The target is the transcriptional regulator MraZ from Bacteroidota: MAFRQLLGEYDCKLDAKGRMRLPSGLINQLGEGEKHTLVINRGFEKCLVLYPEDVWKKISGEIDALNIYNRKNRNFARYFYRGAQELTMDSADRILLPKRLMEYAGIENEVILSAYNGRIEVWAQDEYDQMMEDEPMDFSDLADEVLGKIGQNSEE

The starting design is a minibinder of 69 residues: MIREQQNIVAPLDDPEDRALLERFAELLRRKAGLEPESDDEEDLQRFQEAMHEFLRYIRKRRLRKKREQ

A model of the two together, with the target as the first chain:
Amino acid sequence: MAFRQLLGEYDCKLDAKGRMRLPSGLINQLGEGEKHTLVINRGFEKCLVLYPEDVWKKISGEIDALNIYNRKNRNFARYFYRGAQELTMDSADRILLPKRLMEYAGIENEVILSAYNGRIEVWAQDEYDQMMEDEPMDFSDLADEVLGKIGQNSEE
Amino acid sequence: MIREQQNIVAPLDDPEDRALLERFAELLRRKAGLEPESDDEEDLQRFQEAMHEFLRYIRKRRLRKKREQ
Repeated sequence: MAFRQLLGEYDCKLDAKGRMRLPSGLINQLGEGEKHTLVINRGFEKCLVLYPEDVWKKISGEIDALNIYNRKNRNFARYFYRGAQELTMDSADRILLPKRLMEYAGIENEVILSAYNGRIEVWAQDEYDQMMEDEPMDFSDLADEVLGKIGQNSEE
Repeated sequence: MIREQQNIVAPLDDPEDRALLERFAELLRRKAGLEPESDDEEDLQRFQEAMHEFLRYIRKRRLRKKREQ
């Protein structure tokens, strides 16, 4: 298994230069490397996605393997790579968010990091909280929805 | 041991939220056989997706409490 577990939700703030310190919970999950190279890119929604380097290599390998004679695949690959940028954490565990990507996602200073399935979504707090209005309100509804999805997949 | 590492949703400092997490994790284990550690990538993905939905539920609860204050 090369795919590492990344999970958690964290409130973060950017400093005046657009840097944010990654939470220790996420850094611990990234492993023991002295410096982590991350790739940041546009999300498919109004957010950004941070990829650990090994996850990025896997995803980009899958995109590179797409059938390029399909126009949608070529357009997607072009769009996907156009926004990607490498980031390195500094000695204080901070990353600098590129200004153009912050503008894309509507990020000013308050940030939510939402990690799952090997990647970290980076959201403007207001965008993330507005999205929460459609989530389940009741624990039993949450449980039913989640178990329903799992049971449906398991039967296949 | 792995439970301590996988009791990972930080920050859940509120005891009620931690109790809900434990209840939800046990539900996943009992009803779906999903654990926070697994060699099966598909099971790991399913567990993480389920926990992602749980974390969103917890945040919605916190936001509602703030509004009602």

The site combines the target's N-terminal stretch around Leu7 and Glu9, a strand running through Ile112 and Tyr116, and the helices and loops from Tyr128 to Ile150. The starting binder meets it mainly through helices 2 and 3. Every structure and outcome here is computed, and none is measured in an assay. Each round edits the current lead, the best binder so far, and is judged against it.

Binder Arg59, in helix 3, forms salt bridges with target Glu9, Asp11 and Asp129 and lies against Ile112, Tyr128 and Met132. What does p.Arg59Phe do?

Prediction: The edit is predicted to be deleterious, and the starting design remains the current lead. The variant has no reliable placement on the target. A phenyl ring might suit the nonpolar neighbours, but it probably cannot make up for a positive charge among acidic side chains.

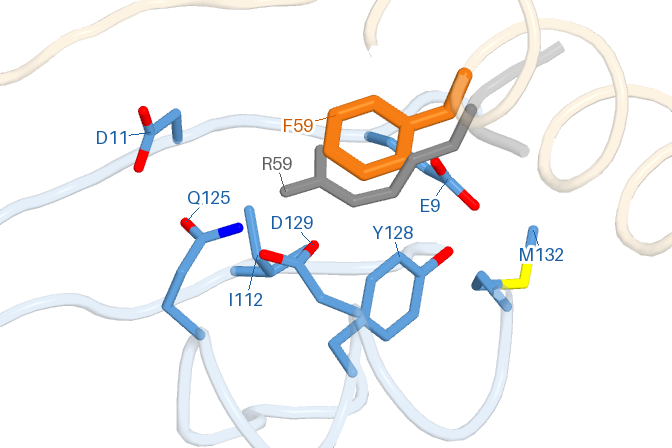
The p.Arg59Phe edit, with the old side chain gray, the new one orange, and target residues including Glu9, Asp11 and Asp129 blue. Throughout, dashed lines are the polar contacts of just the one model drawn; the discussion ignores those that don't recur across predictions.

In helix 2, binder Leu20 rests on target Phe139. How does p.Leu20Val fare?

Prediction: This change is predicted to be deleterious and is dropped. The bound arrangement becomes uncertain. Valine is also hydrophobic, but it is shorter and less comfortable in a helix, so it may fail to reach the ring.

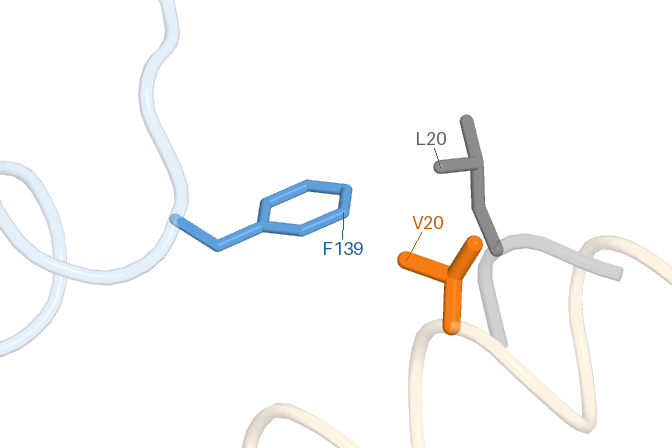
The p.Leu20Val edit beside target Phe139.

Binder Tyr57, in helix 3, contacts target Asp138, Phe139 and Leu142 and hydrogen-bonds to the Phe139 backbone. What follows from p.Tyr57His?

Prediction: A deleterious effect is predicted, so tyrosine stays. No dependable pose emerges. Histidine's smaller, more polar ring is probably a poorer partner for phenylalanine and leucine.

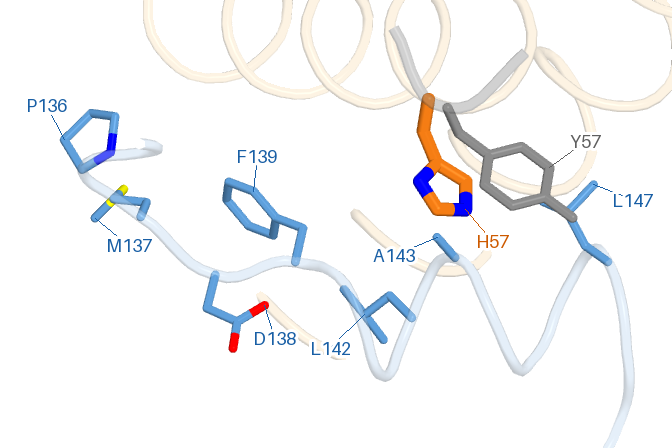
The p.Tyr57His edit near target Asp138, Phe139 and Leu142.

Binder Leu55, also in helix 3, sits against target Gly8. What is the effect of p.Leu55Arg?

Prediction: Arginine is predicted to be deleterious and is not kept. Its contacts cannot be assigned with confidence. Glycine leaves the target backbone exposed, and a compact nonpolar side chain may cover it better than a long, charged one.

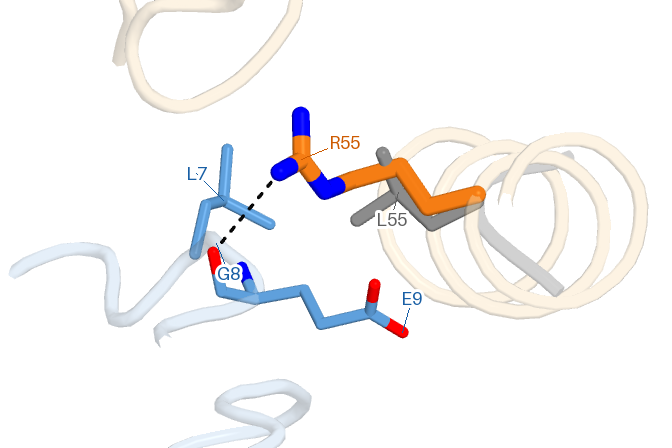
The p.Leu55Arg edit with target Leu7, Gly8 and Glu9.

With binder Leu55 still over target Gly8, what about p.Leu55Lys?

Prediction: Lysine, too, is predicted to be deleterious, and leucine remains. Again the binder lacks a trustworthy pose. Together, these rounds suggest that the nearby target Glu9 is not enough to make a positive charge welcome here.

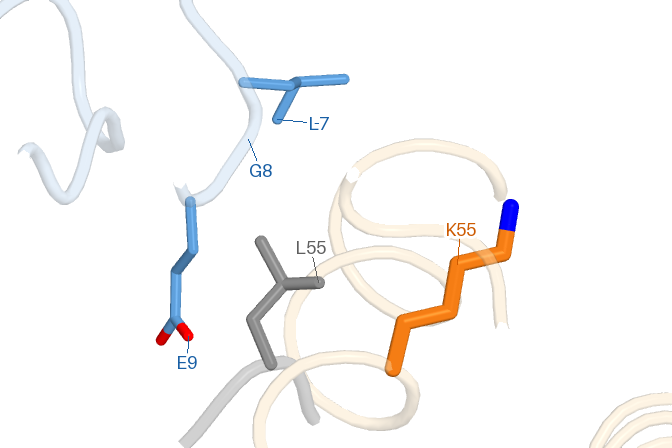
The p.Leu55Lys edit with target Leu7, Gly8 and Glu9.

Binder Tyr57 lies on target Asp138, Phe139 and Leu142, with a hydrogen bond to the Phe139 backbone. What happens with p.Tyr57Phe?

Prediction: The edit is predicted to be beneficial and enters the current lead. Phe57 loses the hydrogen bond but keeps the packing and adds target Pro136 and Met137, while binder Arg56 leaves target Met131. Without its hydroxyl, the ring probably settles more fully into this largely nonpolar patch.

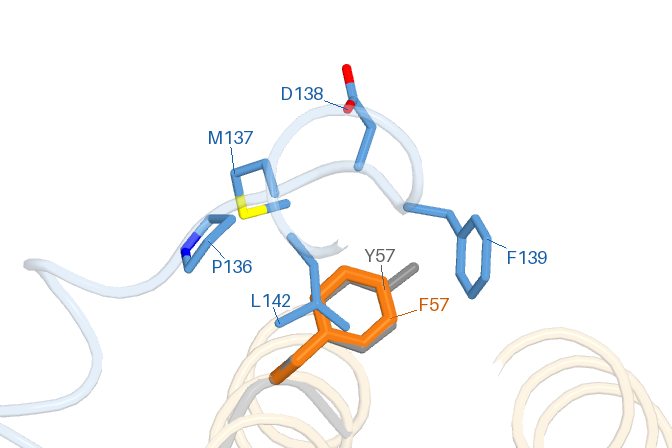
The p.Tyr57Phe edit among target Pro136, Met137, Asp138, Phe139 and Leu142.

Binder Phe57 now touches target Pro136 through Phe139, including the acidic Asp138, as well as Leu142. How does p.Phe57Lys compare?

Prediction: It is predicted to be strongly deleterious, so Phe57 is retained. The complex is no longer modelled with confidence. Any attraction to the target aspartate seems too little to repay the loss of the ring.

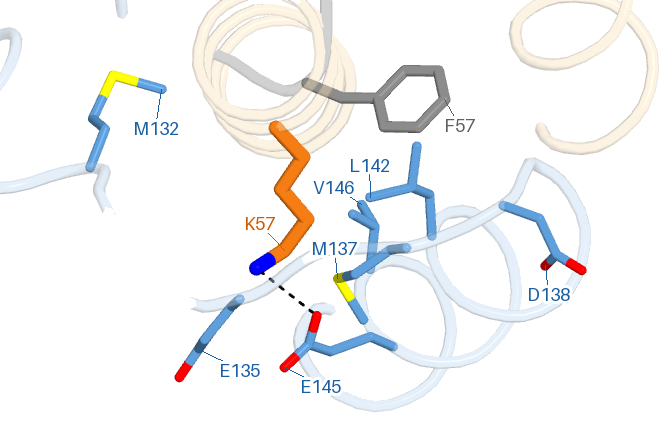
The p.Phe57Lys edit near target Glu135, Asp138, Leu142 and Glu145.

Back in helix 2, binder Leu27 meets target Ala143 and Leu147. What comes of p.Leu27Tyr?

Prediction: Tyrosine is predicted to be strongly deleterious and is discarded. It touches the same target residues, while the backbone of binder Pro36 loses a hydrogen bond to target Gln5. The local contacts do not explain so large an effect, though the bulkier ring may fit poorly against the target helix.

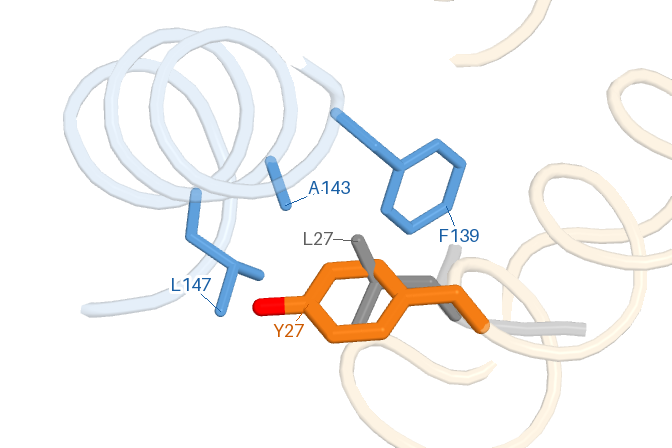
The p.Leu27Tyr edit with target Phe139, Ala143 and Leu147.

Binder Asp13 lies in a loop and has no lasting contact with the target. What does p.Asp13Leu bring?

Prediction: This edit is predicted to be beneficial and is carried forward. Leu13 makes no consistent contact either, but binder Gln5, Ile8 and Leu12 gain packing against target Leu7, Gln29 and Gly8, respectively. Binder Ala10 leaves target Tyr10, and binder Ala32 and Leu34 leave target Ile150. The benefit looks indirect, perhaps arising from a rearrangement of the binder's N-terminal segment.

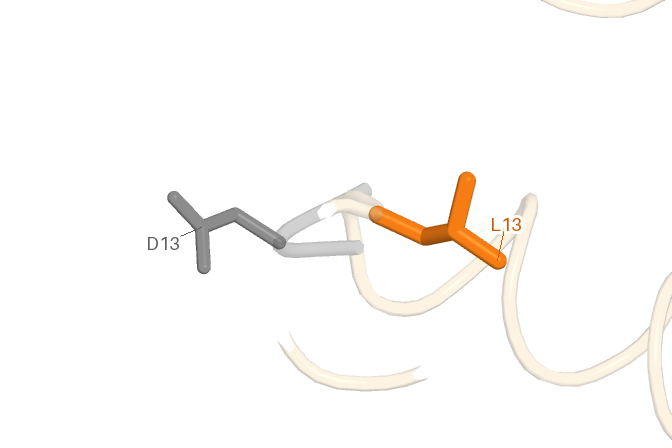
The p.Asp13Leu edit, with the old binder laid onto the new pose and no target residue close enough to draw.

The ring of binder Phe57 lies along target Pro136 through Phe139 and Leu142. What is expected of p.Phe57Met?

Prediction: A strongly deleterious result is predicted, and the current lead stands. No convincing pose is found. Because methionine is nonpolar but flexible, the position appears to need a flat, rigid shape as well as hydrophobicity.

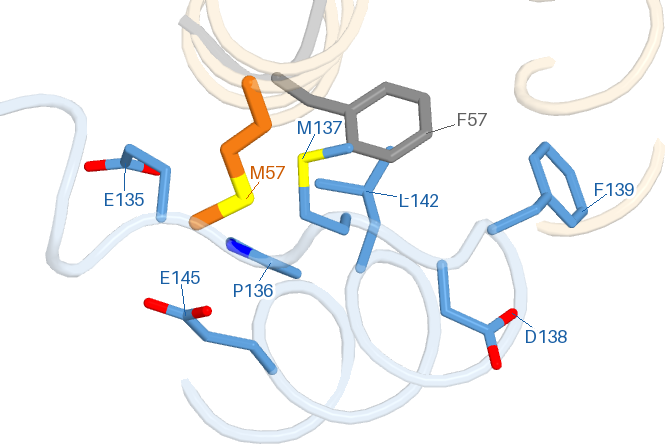
The p.Phe57Met variant laid onto the earlier design's pose, near target Pro136, Phe139 and Leu142.

In helix 3, binder Gln48 touches target Phe3 and Leu7 and hydrogen-bonds to the Asn117 backbone. Where does p.Gln48Asn leave the design?

Prediction: The edit is predicted to be neutral and is not adopted. Asn48 keeps only the Leu7 contact, and binder Met51 replaces binder Gln5 against that same target residue. A shorter amide seems tolerable, which suggests that the bond to target Asn117 is dispensable.

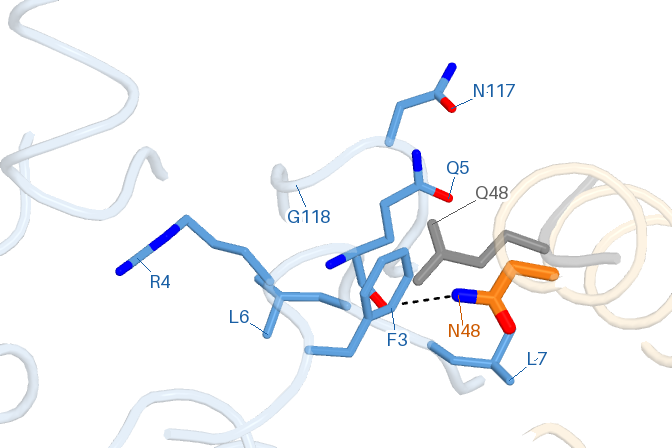
The p.Gln48Asn edit near target Phe3, Leu7 and Asn117.

Binder Phe57 covers target Pro136 through Phe139 and Leu142, with acidic target residues close by. How does p.Phe57Arg turn out?

Prediction: Arginine is predicted to be strongly deleterious, leaving phenylalanine in place. The binder's placement becomes unreliable. Arginine ends in a flat group, but its charge probably makes it a poor substitute for a nonpolar ring.

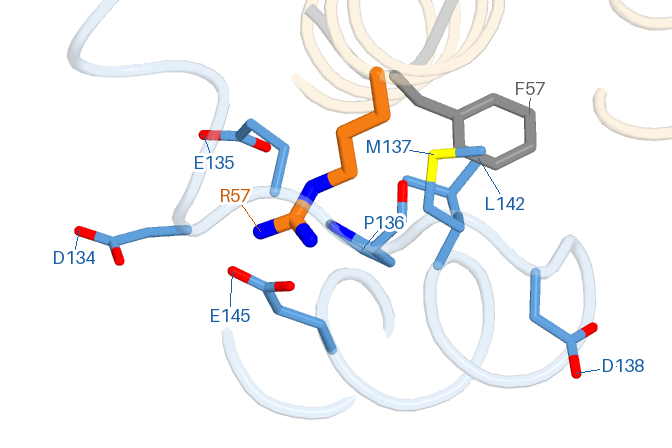
The p.Phe57Arg variant laid onto the earlier design's pose, near target Glu135, Asp138 and Leu142.

Binder Ala32, in helix 2, hydrogen-bonds through its backbone to target Asn153. What does p.Ala32Leu do?

Prediction: The effect is predicted to be neutral, so alanine stays. Leu32 reaches target Leu147 and Ile150, and binder Gln48 gains a bond to the target Leu6 backbone. However, binder residues 31 and 32 lose their bonds to target Asn153, and binder Ile8 and Leu27 part from target Leu7 and Leu147, respectively. The gains and losses plausibly cancel.

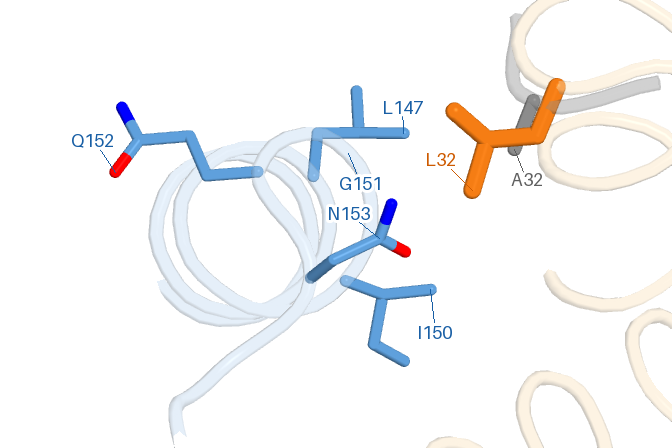
The p.Ala32Leu edit with target Leu147, Ile150 and Asn153.

Binder Arg56, in helix 3, leans on target Met132 and forms a salt bridge with Glu135. What follows from p.Arg56Val?

Prediction: This edit is predicted to be strongly deleterious and is set aside. It yields no well-defined complex. Valine has neither arginine's charge nor its reach, so it probably gives up both interactions.

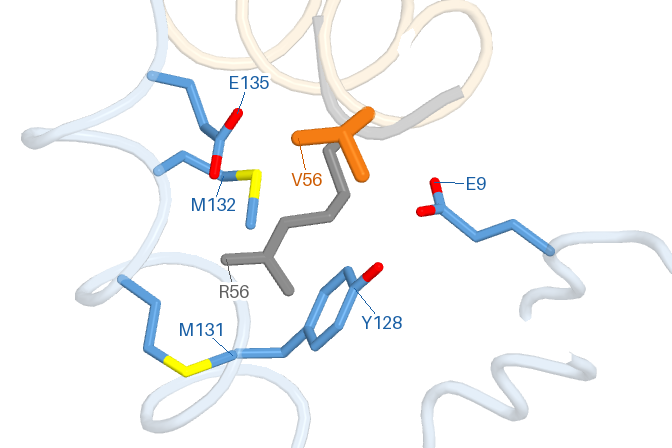
The p.Arg56Val variant laid onto the earlier design's pose, near target Met132 and Glu135.

Binder Gln48 still contacts target Phe3 and Leu7 and bonds to the Asn117 backbone. How does p.Gln48Ile fare?

Prediction: Isoleucine is predicted to be strongly deleterious, and glutamine is kept. Ile48 touches only target Gln5. Binder Met51 again replaces binder Gln5 on target Leu7, and binder Lys60 loses its packing against target Glu133. Since asparagine is tolerated without the Asn117 bond, the likelier cause is isoleucine's branched, nonpolar side chain beside polar backbone groups.

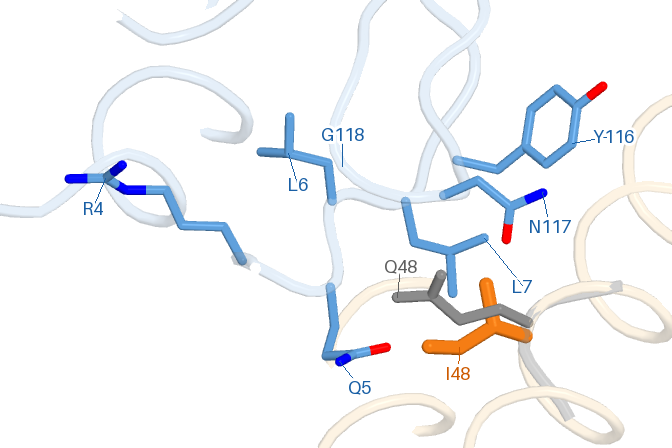
The p.Gln48Ile edit near target Gln5, Leu7 and Asn117.

Next along helix 3, binder Glu49 lies against target Tyr116 and Ile150. What is the effect of p.Glu49Ile?

Prediction: The change is predicted to be beneficial and joins the current lead. Ile49 retains only the Ile150 contact. Binder Leu27 gains target Phe139, binder Gln48 gains hydrogen bonds to target Gln5 and the Leu6 backbone, and binder Phe57 loses target Met137. The glutamate has no salt bridge to give up, so a hydrocarbon side chain probably makes a better neighbour for target Ile150.

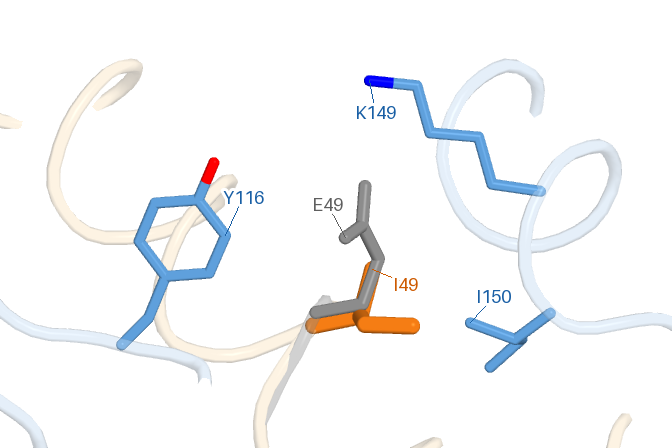
The p.Glu49Ile edit with target Tyr116, Lys149 and Ile150.

In helix 1, binder Leu12 rests on target Gly8 and Tyr10. What happens with p.Leu12Glu?

Prediction: A strongly deleterious effect is predicted, so leucine remains. Glu12 holds no stable target contact, binder Gln5 leaves target Leu7, and binder Gln48 loses its newly gained hydrogen bonds. Fresh contacts from binder Val9, Ile49 and His52 to target Leu7, Lys149 and Ser114, respectively, apparently do not compensate. Glutamate's preference for water may loosen helix 1 from the target.

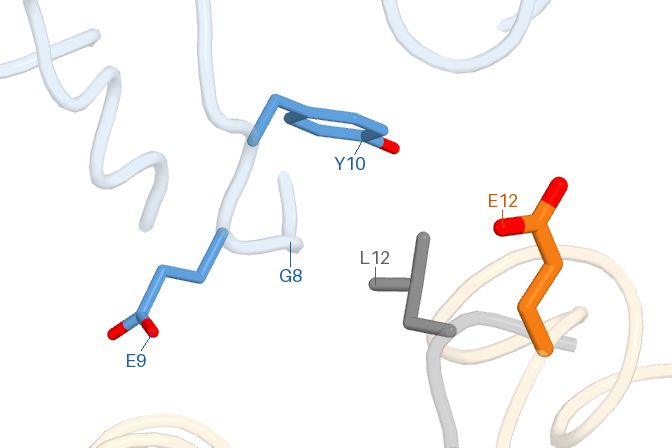
The p.Leu12Glu edit with target Gly8, Glu9 and Tyr10.

Binder Arg59 still pairs with target Glu9, Asp11 and Asp129 while lying across Ile112, Tyr128 and Met132. What comes of p.Arg59Thr?

Prediction: Threonine is predicted to be strongly deleterious and is not taken up. The pose shifts, and Thr59 makes only a hydrogen bond to target Glu9. Among other changes, binder Leu27 loses target Phe139. As with phenylalanine, the missing positive charge is a likely cause, here compounded by a short reach.

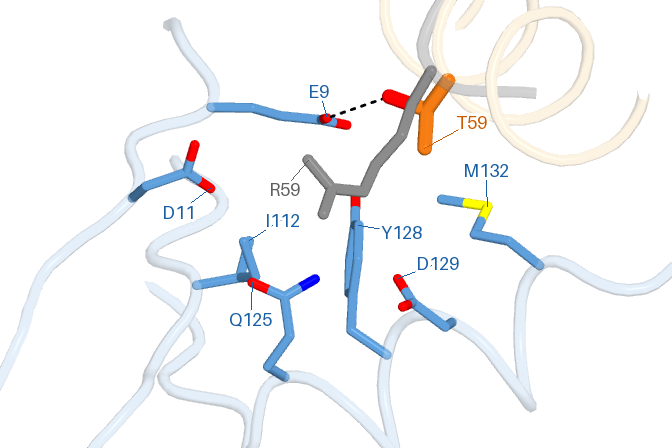
The p.Arg59Thr edit near target Glu9, Asp11, Tyr128 and Asp129.

In the current lead, binder Ala32 only grazes target Leu147 and Ile150 through Asn153. What does p.Ala32Leu do in this setting?

Prediction: This time it is predicted to be strongly deleterious, and alanine stays. Leu32 again meets target Leu147 and Ile150, but binder Leu27 leaves target Phe139, and binder Lys31 and Arg46 lose hydrogen bonds to the backbone of target Asn153 and Gly151, respectively. With binder Ile49 now against target Ile150, added bulk may displace the target's tail. An edit that is neutral in one background can be costly in another.

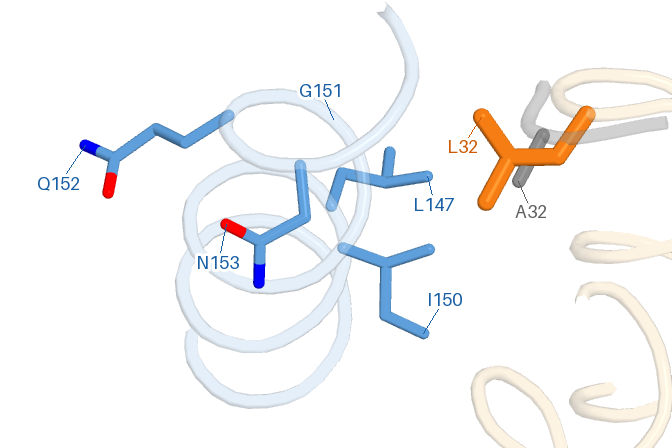
The p.Ala32Leu edit with target Leu147, Ile150, Gly151 and Asn153.

The best design overall carries p.Asp13Leu + p.Glu49Ile + p.Tyr57Phe. Together these edits are predicted to be strongly beneficial relative to the start, and the interface is modelled with confidence.

Its sequence is: MIREQQNIVAPLLDPEDRALLERFAELLRRKAGLEPESDDEEDLQRFQIAMHEFLRFIRKRRLRKKREQ

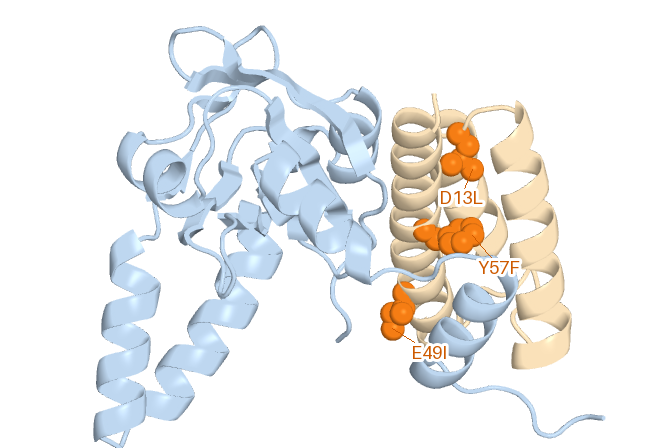
The whole final complex, with the target pale blue, the binder pale orange and the side chains that differ from the start as orange spheres.

Against this target, the predictions favor a binder whose helix 3 combines nonpolar packing with well-placed charges. Position 57 does best with phenylalanine against target Pro136, Phe139 and Leu142, ahead of tyrosine, histidine, methionine, lysine and arginine. Arginine is favored at 56, facing target Glu135, and at 59, facing target Glu9, Asp11 and Asp129. Position 48 suits a polar amide, position 49 an isoleucine against target Ile150, and position 55 a leucine over target Gly8.

Outside that helix, the predictions favor leucine at binder position 12, on target Gly8 and Tyr10, and at 20 and 27, around target Phe139. Leucine is also preferred to aspartate at 13, apparently for indirect reasons. The binder changes they disfavor are a negative charge at 12, a positive charge at 55 or 57, and removal of the charge at 56 or 59. They also argue against shortening 20 to valine, enlarging 27 to tyrosine, placing isoleucine at 48, and adding leucine at 32 once Ile49 is present.